A methionine at the very start of the chain marks the binding site on our target, the bacterial molybdopterin synthase catalytic subunit. It leads into a strand with an exposed edge, flanked by a glutamate-rich helix and an arginine-bearing loop. Our binder is a 91-residue minibinder. Every structure and every change in binding here is predicted, not measured.

Target sequence: MFTVRIQAQDFDAAAEAAALARGRTDIGALVTFAGLCRAQDAPGGAPLIALTLEHYPGMAEEEIGRLIEQARARWPLIGATVIHRYGRMVPGDNIVLVVTASAHRAAAFEAAEFLMDWLKTSAPFWKMEERDEGSSWVAAKDEDDDAAERWN

Starting design: SEALRVLEDMVEELKDYVKKVEIFYDKIKEELVIIFRLYNGDEVIIRRLKSGTVVILRPGILIIMRPEDPMYIEELREVVEEVIREVKASN

Predicted complex (target, then binder):
């Protein structure tokens, strides 16, 4: 089964991985990646107070669904779960989860990395960072584009 | 056809809990499309593709289930039951 969830509420990565594998004997590999909110991007920079993610309702589900179909065409996946949060998050909070399941580890690892690289570079989310001296919207670009290109 | 029976039973179960049910066949894609229009303005869209793949889309959630999966019918029943409970609770 392949599932996309766009939600404000937190998730339990271990529970989601267990649910994907429940009752199955054909999965030889599960890969779980959790992206977390970090306090600092660089040494000496002002620490992040909060990260707010916004999205256009209905758009993210369909775009991530199309991404999953691309992954299924490239790797023999048995299942996958993608959860992406929105709203206000603080350092240490979960942001995103990718779980991939396959018979063998290579497909699970490669598909998870493919999904995460896309989510970092092209996911239809806008971020606002709050720091001591104000807030700004930040586009995910340039730095993450090189990562996405390796899958082309 | 067990998958089609599950979907037919879902329509029968939900027809009195939703504002409208639309069922049509997309001749170009060869897909069955079922749309539940909820009283809150949300939609639950179900597509059964030519391959037998079932895609269920609702606000914040998309689920894809393939007939090649040996658990296909079990997963479809579980997802359909979850959607039925959520739709009824939103009334």
């Amino acid at each position: 089964m392949f599932t996309v969830r766009i939600q404000a509420q937190d998730f339990d990565a271990a529970a989601e991985a267990a649910a994907l594998a429940r009752g199955r004997t054909d999965i030889g590999a599960l890969v779980t990646f959790a992206g977390l909110c970090r306090a600092q991007d660089a040494p000496g920079g002002a620490p992040l107070i909060a990260l707010t993610l916004e999205h256009y309702p209905g758009m993210a589900e369909e775009e991530i669904g199309r991404l999953i179909e691309q992954a299924r065409a490239r790797w023999p996946l048995i299942g996958a779960t993608v959860i992406h949060r929105y709203g206000r998050m603080v350092p240490g909070d979960n942001i995103v989860l990718v779980v991939t399941a396959s018979a063998h580890r290579a497909a699970a690892f490669e598909a998870a990395e493919f999904l995460m690289d896309w989510l970092k570079t092209s996911a239809p989310f806008w971020k606002m960072e709050e720091r001591d001296e104000g807030s700004s919207w930040v586009a995910a670009k340039d730095e993450d584009d090189d990562a996405a290109e390796r899958w082309n | 056809s067990e998958a089609l029976r599950v979907l037919e039973d879902m329509v029968e179960e939900l027809k009195d809990y939703v504002k409208k049910v639309e069922i049509f066949y997309d001749k170009i894609k060869e897909e069955l499309v079922i749309i539940f229009r909820l009283y809150n303005g949300d939609e639950v869209i179900i597509r059964r593709l030519k391959s037998g793949t079932v895609v269920i889309l609702r606000p914040g959630i998309l689920i894809i289930m393939r007939p090649e999966d040996p658990m296909y019918i079990e997963e479809l029943r579980e997802v359909v039951e979850e959607v039925i409970r959520e739709v009824k609770a939103s009334n």

The binder lays its fifth strand along that edge. Binder G60, L62 and I64 make backbone hydrogen bonds with target I6, V4 and F2, respectively. Each step mutates the working design, meaning the best variant so far, and is judged against it.

## Step 1: E78D

Binder E78 sits in the second helix and has no steady contact with the target. Relative to the working design, E78D is predicted to give a roughly equivalent binder, so we keep the glutamate.

D78 makes no lasting contact either, although binder R66 now forms a salt bridge with target E69. Shortening a free side chain while preserving its charge probably changes little that the target can feel.

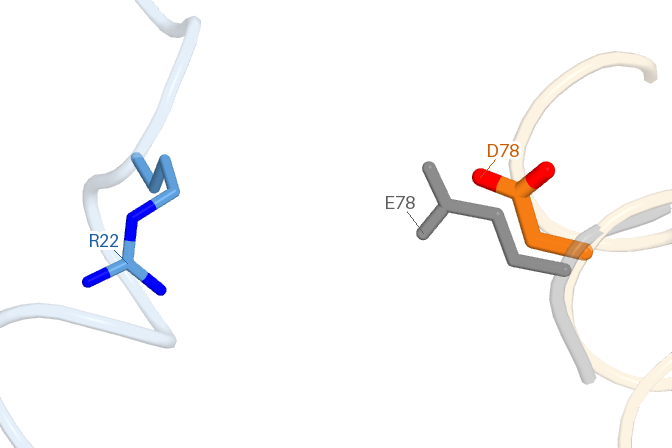
E78D beside target R22, with the old side chain in gray, the new one in orange and target residues in blue. Only one of the repeated predictions is pictured each time, with dashes for its possible hydrogen bonds; the description keeps to bonds found in a majority of the models.

## Step 2: L57Y

Binder L57, in the fourth strand, rests against target E62. We evaluate L57Y, and the result is a far looser predicted binder than the working design. Leucine stays.

The variant cannot be placed reliably on the target, so there are no new contacts to read. One possibility is that the long, rigid tyrosine does not fit beside the target helix.

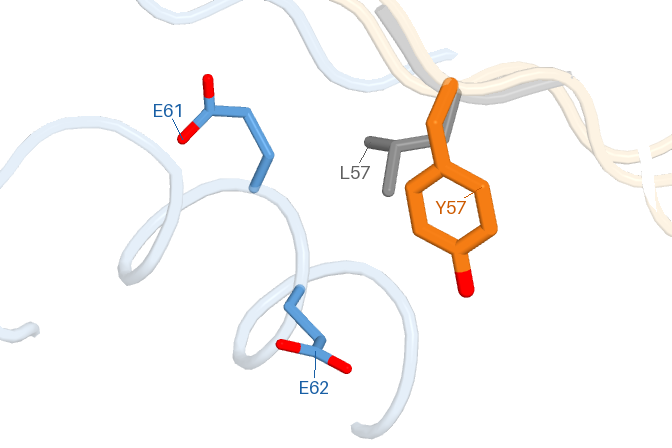
L57Y with target E61 and E62.

## Step 3: L62I+E75W

Binder L62, in the pairing strand, packs against target V4 and E61. Binder E75, in the second helix, touches target M1 and forms a salt bridge with target R24. With L62I+E75W, predicted affinity is diminished, and neither mutation is kept.

I62 preserves the backbone bond to target V4 and the contact with E61, but its side chain no longer packs against V4. W75 still touches target M1 but cannot form the salt bridge. Elsewhere, binder R66 gains contact with target F2, and binder L57 leaves target E62. Isoleucine branches closer to the backbone than leucine and may fill the space less well, though we cannot separate the mutations' effects.

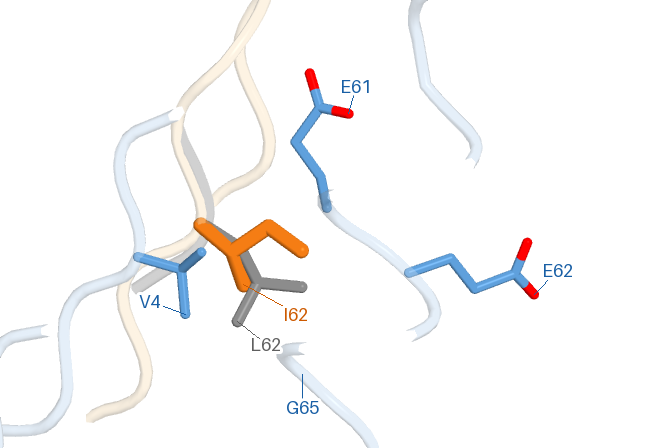
L62I with target V4, E61, E62 and G65.

## Step 4: R66Y

Binder R66, in the loop after the pairing strand, lies against target R72, putting positive charge beside positive charge. The R66Y mutation greatly boosts predicted affinity, and it enters the working design.

Y66 packs against target F2 as well as R72. Binder E68 gains a salt bridge with target R72, while binder L57 loses its contact with target E62. The likely explanation is that tyrosine removes a repulsion and supplies a flat ring, well suited to lying against phenylalanine and arginine side chains.

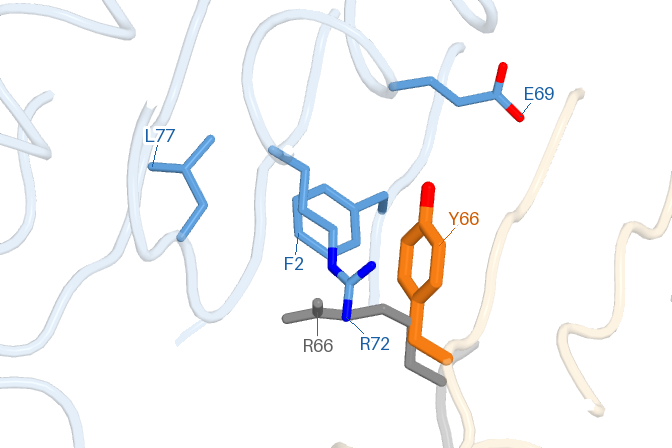
R66Y with target F2, E69, R72 and L77.

## Step 5: P59V

Binder P59, in the loop leading into the pairing strand, only grazes target E61. The expected effect of P59V is that binding gets neither appreciably stronger nor weaker. We retain proline.

Valine brushes the same residue just as lightly. This position seems to contribute little directly, and the loop apparently manages without proline's rigidity.

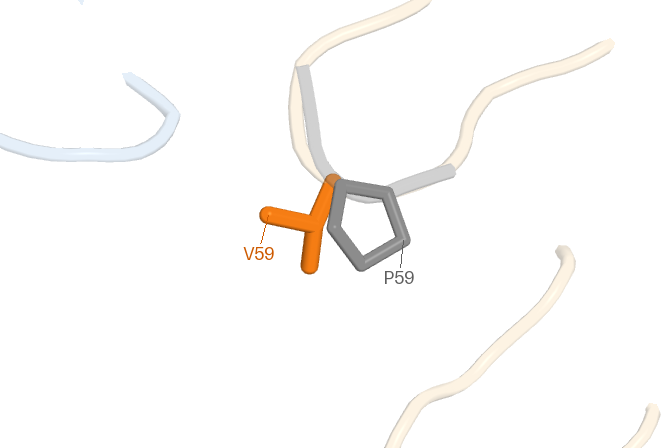
P59V, with no target residue near enough to be drawn.

## Step 6: G60K

Binder G60 uses its backbone to hydrogen-bond with target I6 and E61. Relative to the working design, G60K makes a far poorer predicted binder, so glycine stays.

K60 keeps those bonds, packs against target I6 and Y86, and hydrogen-bonds to Y86, while binder M65 loses contact with target M1. These contacts do not explain so large a drop. Glycine can adopt backbone angles that are costly for other residues, and this loop may depend on that freedom.

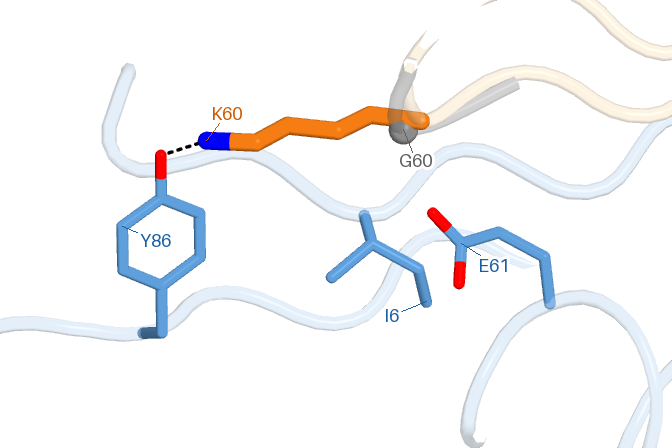
G60K with target I6, E61 and Y86.

## Step 7: L62F

In the working design, binder L62 meets target V4 through its backbone and its side chain. We evaluate L62F, and the modelled binder is looser than the working design. The mutation is dropped.

F62 holds the backbone bond, but its ring lies against E61, I64 and G65 of the target helix instead of V4. Binder Y66 gains contact with target I68. However, binder G60 loses its hydrogen bond to target E61, and binder E68 loses its salt bridge with target R72. The larger ring probably shifts the interface, and its new packing seems not to repay the losses.

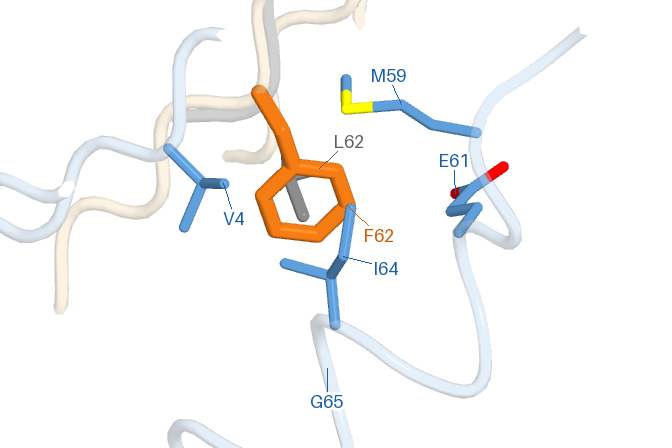
L62F with target V4, M59, E61, I64 and G65.

## Step 8: L62G+Y66W

Here binder L62, which packs against target V4, becomes glycine, and binder Y66, which touches target F2 and R72, becomes tryptophan. With L62G+Y66W, predicted affinity is sharply diminished, and the working design stands.

No dependable bound arrangement emerges. Glycine removes the side chain and generally favors strands poorly, while tryptophan needs more room than tyrosine. Either could contribute, and this step alone cannot apportion the loss.

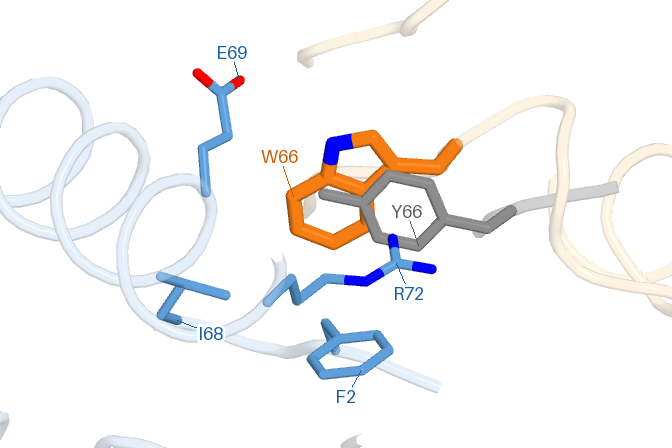
The Y66W mutation of L62G+Y66W, with target F2, I68, E69 and R72.

## Step 9: L62S

Now binder L62, the partner of target V4, is exchanged for a small polar residue. The L62S mutation severely compromises predicted affinity, so we keep leucine.

S62 still makes the backbone bond to target V4, but the side-chain packing is gone, and no other contact changes. We can infer that strand pairing is not enough here. Notice that isoleucine, phenylalanine and serine all give up the packing against target V4 that leucine provides.

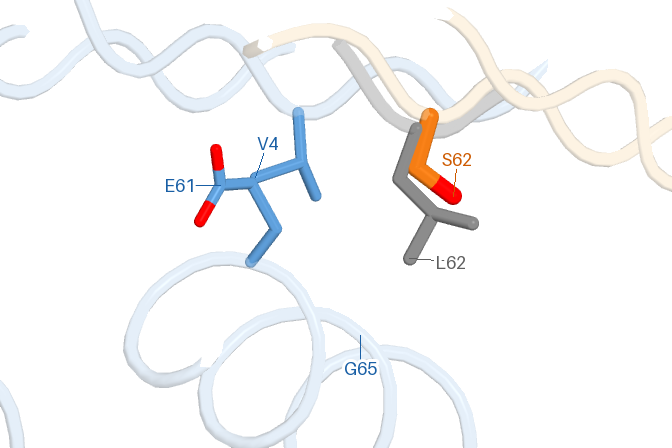
L62S with target V4, E61 and G65.

## Step 10: Y66W

We next evaluate Y66W alone, replacing the binder tyrosine that lies against target F2 and R72. This variant is predicted to bind more weakly than the working design and is set aside.

W66 keeps those partners and also reaches target M1, while binder V79 loses its own contact with M1. The bigger ring may disturb packing around the target's first residue. The loss is smaller than in step 8, which suggests that L62G adds harm of its own there.

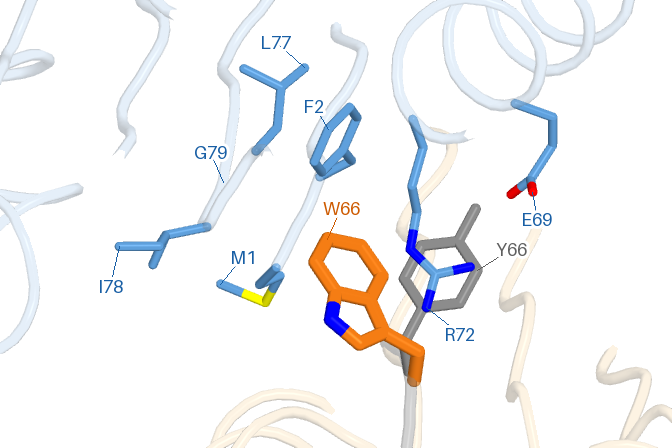
Y66W with target M1, F2, E69, R72, L77, I78 and G79.

## Step 11: Y66D+E75P

Binder Y66 contacts target F2 and R72. Binder E75 packs against target M1, hydrogen-bonds to its backbone and pairs with target R24. The expected effect of Y66D+E75P is that binding gets weaker, and we carry neither forward.

Neither new residue holds a steady contact with the target. Binder I61 also leaves target R5, and binder E68 loses its bridge to target R72. In exchange, binder L57 and L62 touch target E62 and G65, respectively, and binder D69 is no longer near the like charge of target D26. Losing the aromatic ring is a plausible cost, as is placing proline in a helix, but their shares are unknown.

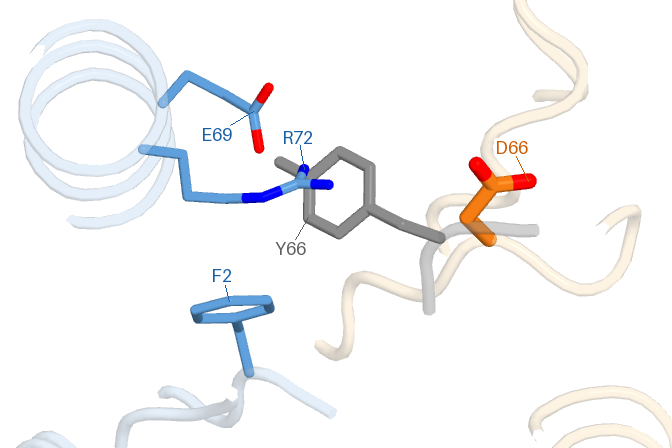
Y66D with target F2, E69 and R72.

## Step 12: G60N

We return to binder G60, whose backbone bonds to target I6 and E61. Relative to the working design, G60N makes a poorer predicted binder, and glycine remains.

N60 keeps the bond to target I6 but loses the one to E61. Asparagine tolerates glycine-like backbone angles better than most residues, which may be why it costs less than lysine. Both results suggest a loop that works best with no side chain here.

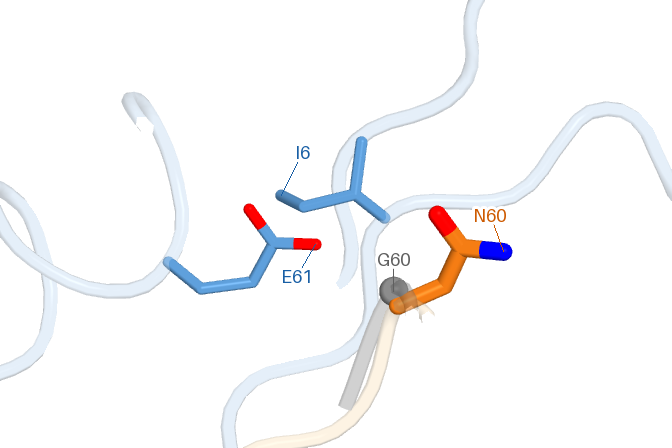
G60N with target I6 and E61.

## Step 13: Y66L+D69P

Binder Y66 rests on target F2 and R72. In the same loop, binder D69 forms a salt bridge with target R24 while sitting near the negative charge of target D26. We evaluate Y66L+D69P, and the result is a far looser predicted binder. The working design is unchanged.

The variant's position on the target is too uncertain for us to assign contacts. Leucine lacks the flat ring, and proline removes a charge while constraining the backbone, so together they may spoil the loop's fit.

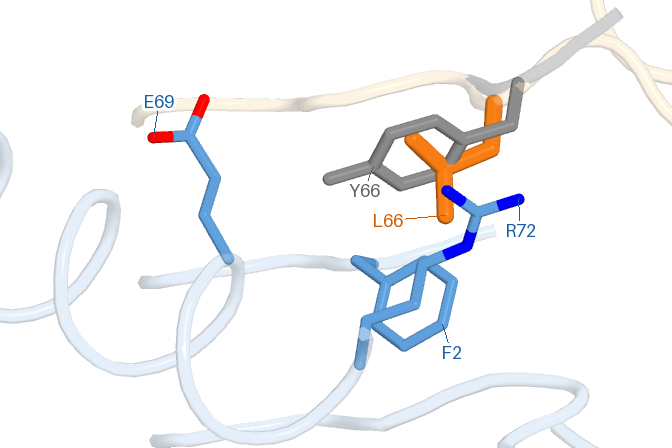
Y66L, with the variant laid onto the earlier design's pose, beside target F2, E69 and R72.

## Step 14: I63N+E75N

Binder I63, in the pairing strand, touches target M1. Binder E75 touches and hydrogen-bonds to that methionine and forms a salt bridge with target R24. With I63N+E75N, predicted affinity is improved, and both mutations join R66Y in the working design.

N63 hydrogen-bonds to target T3. N75 still packs against target M1, without the glutamate's hydrogen bond or salt bridge. Binder L57 regains target E62, and binder D69 is no longer close to target D26. A polar partner for the threonine may be what helps, but neither mutation is tested alone, so the credit belongs to the pair.

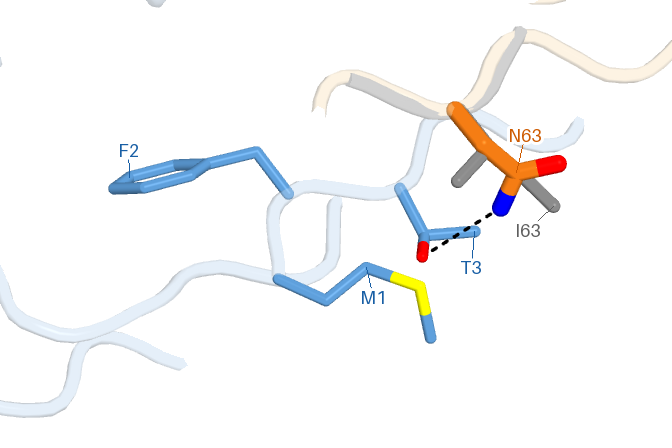
I63N with target M1, F2 and T3.

## Step 15: L49R

Binder L49, in the third strand, has no persistent contact with the target. The L49R mutation boosts predicted affinity and is carried forward.

R49 forms a salt bridge with target E69, and binder I64 now packs against that glutamate too. Arginine's length and positive charge probably let a previously idle position reach the acidic face of the target helix.

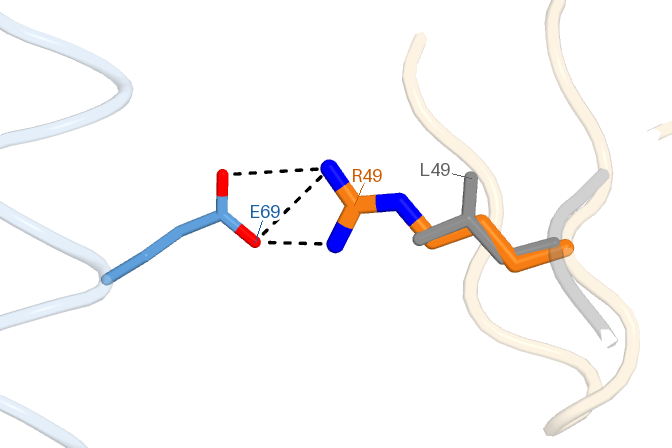
L49R with target E69.

## What this target wants

The best design of the series carries L49R+I63N+R66Y+E75N. It is predicted to bind far better than the start, and its interface is modelled with confidence.

Final design: SEALRVLEDMVEELKDYVKKVEIFYDKIKEELVIIFRLYNGDEVIIRRRKSGTVVILRPGILNIMYPEDPMYIENLREVVEEVIREVKASN

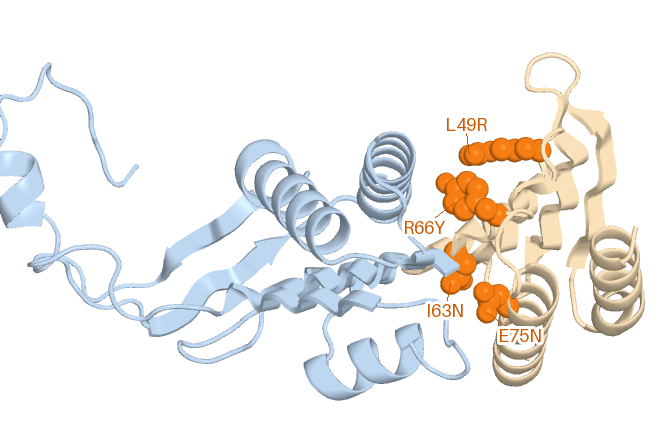
The whole final complex, with the target in pale blue, the binder in pale orange and the side chains that differ from the start as orange spheres.

The predictions favor a binder that pairs with the target's exposed strand through the backbones of positions 60, 62 and 64. Among the residues tried, they prefer glycine at binder position 60, leucine at 62 to pack against target V4, and tyrosine at 66 to lie against target F2 and R72. Asparagines at binder positions 63 and 75 are favored as a pair, meeting target T3 and M1, while binder M65 and V79 add packing around that methionine.

Around this core, the predictions favor arginine at binder position 49, opposite target E69. In the final model, binder E68, D69, E78 and E82 also pair with target R72, R24, R22 and R5, respectively, although the value of each bridge is not isolated and binder D69 again lies near target D26. Binder positions 59 and 78 tolerate the substitutions tried.

The predictions disfavor tyrosine at binder position 57, added side chains at 60, a small polar or bulky aromatic residue at 62, and arginine or tryptophan at 66. Variants with proline at 69 or 75 also fare worse, though each loses Y66 as well. Extra contacts do not reliably raise predicted affinity, and larger side chains in the closely fitted core tend to lower it.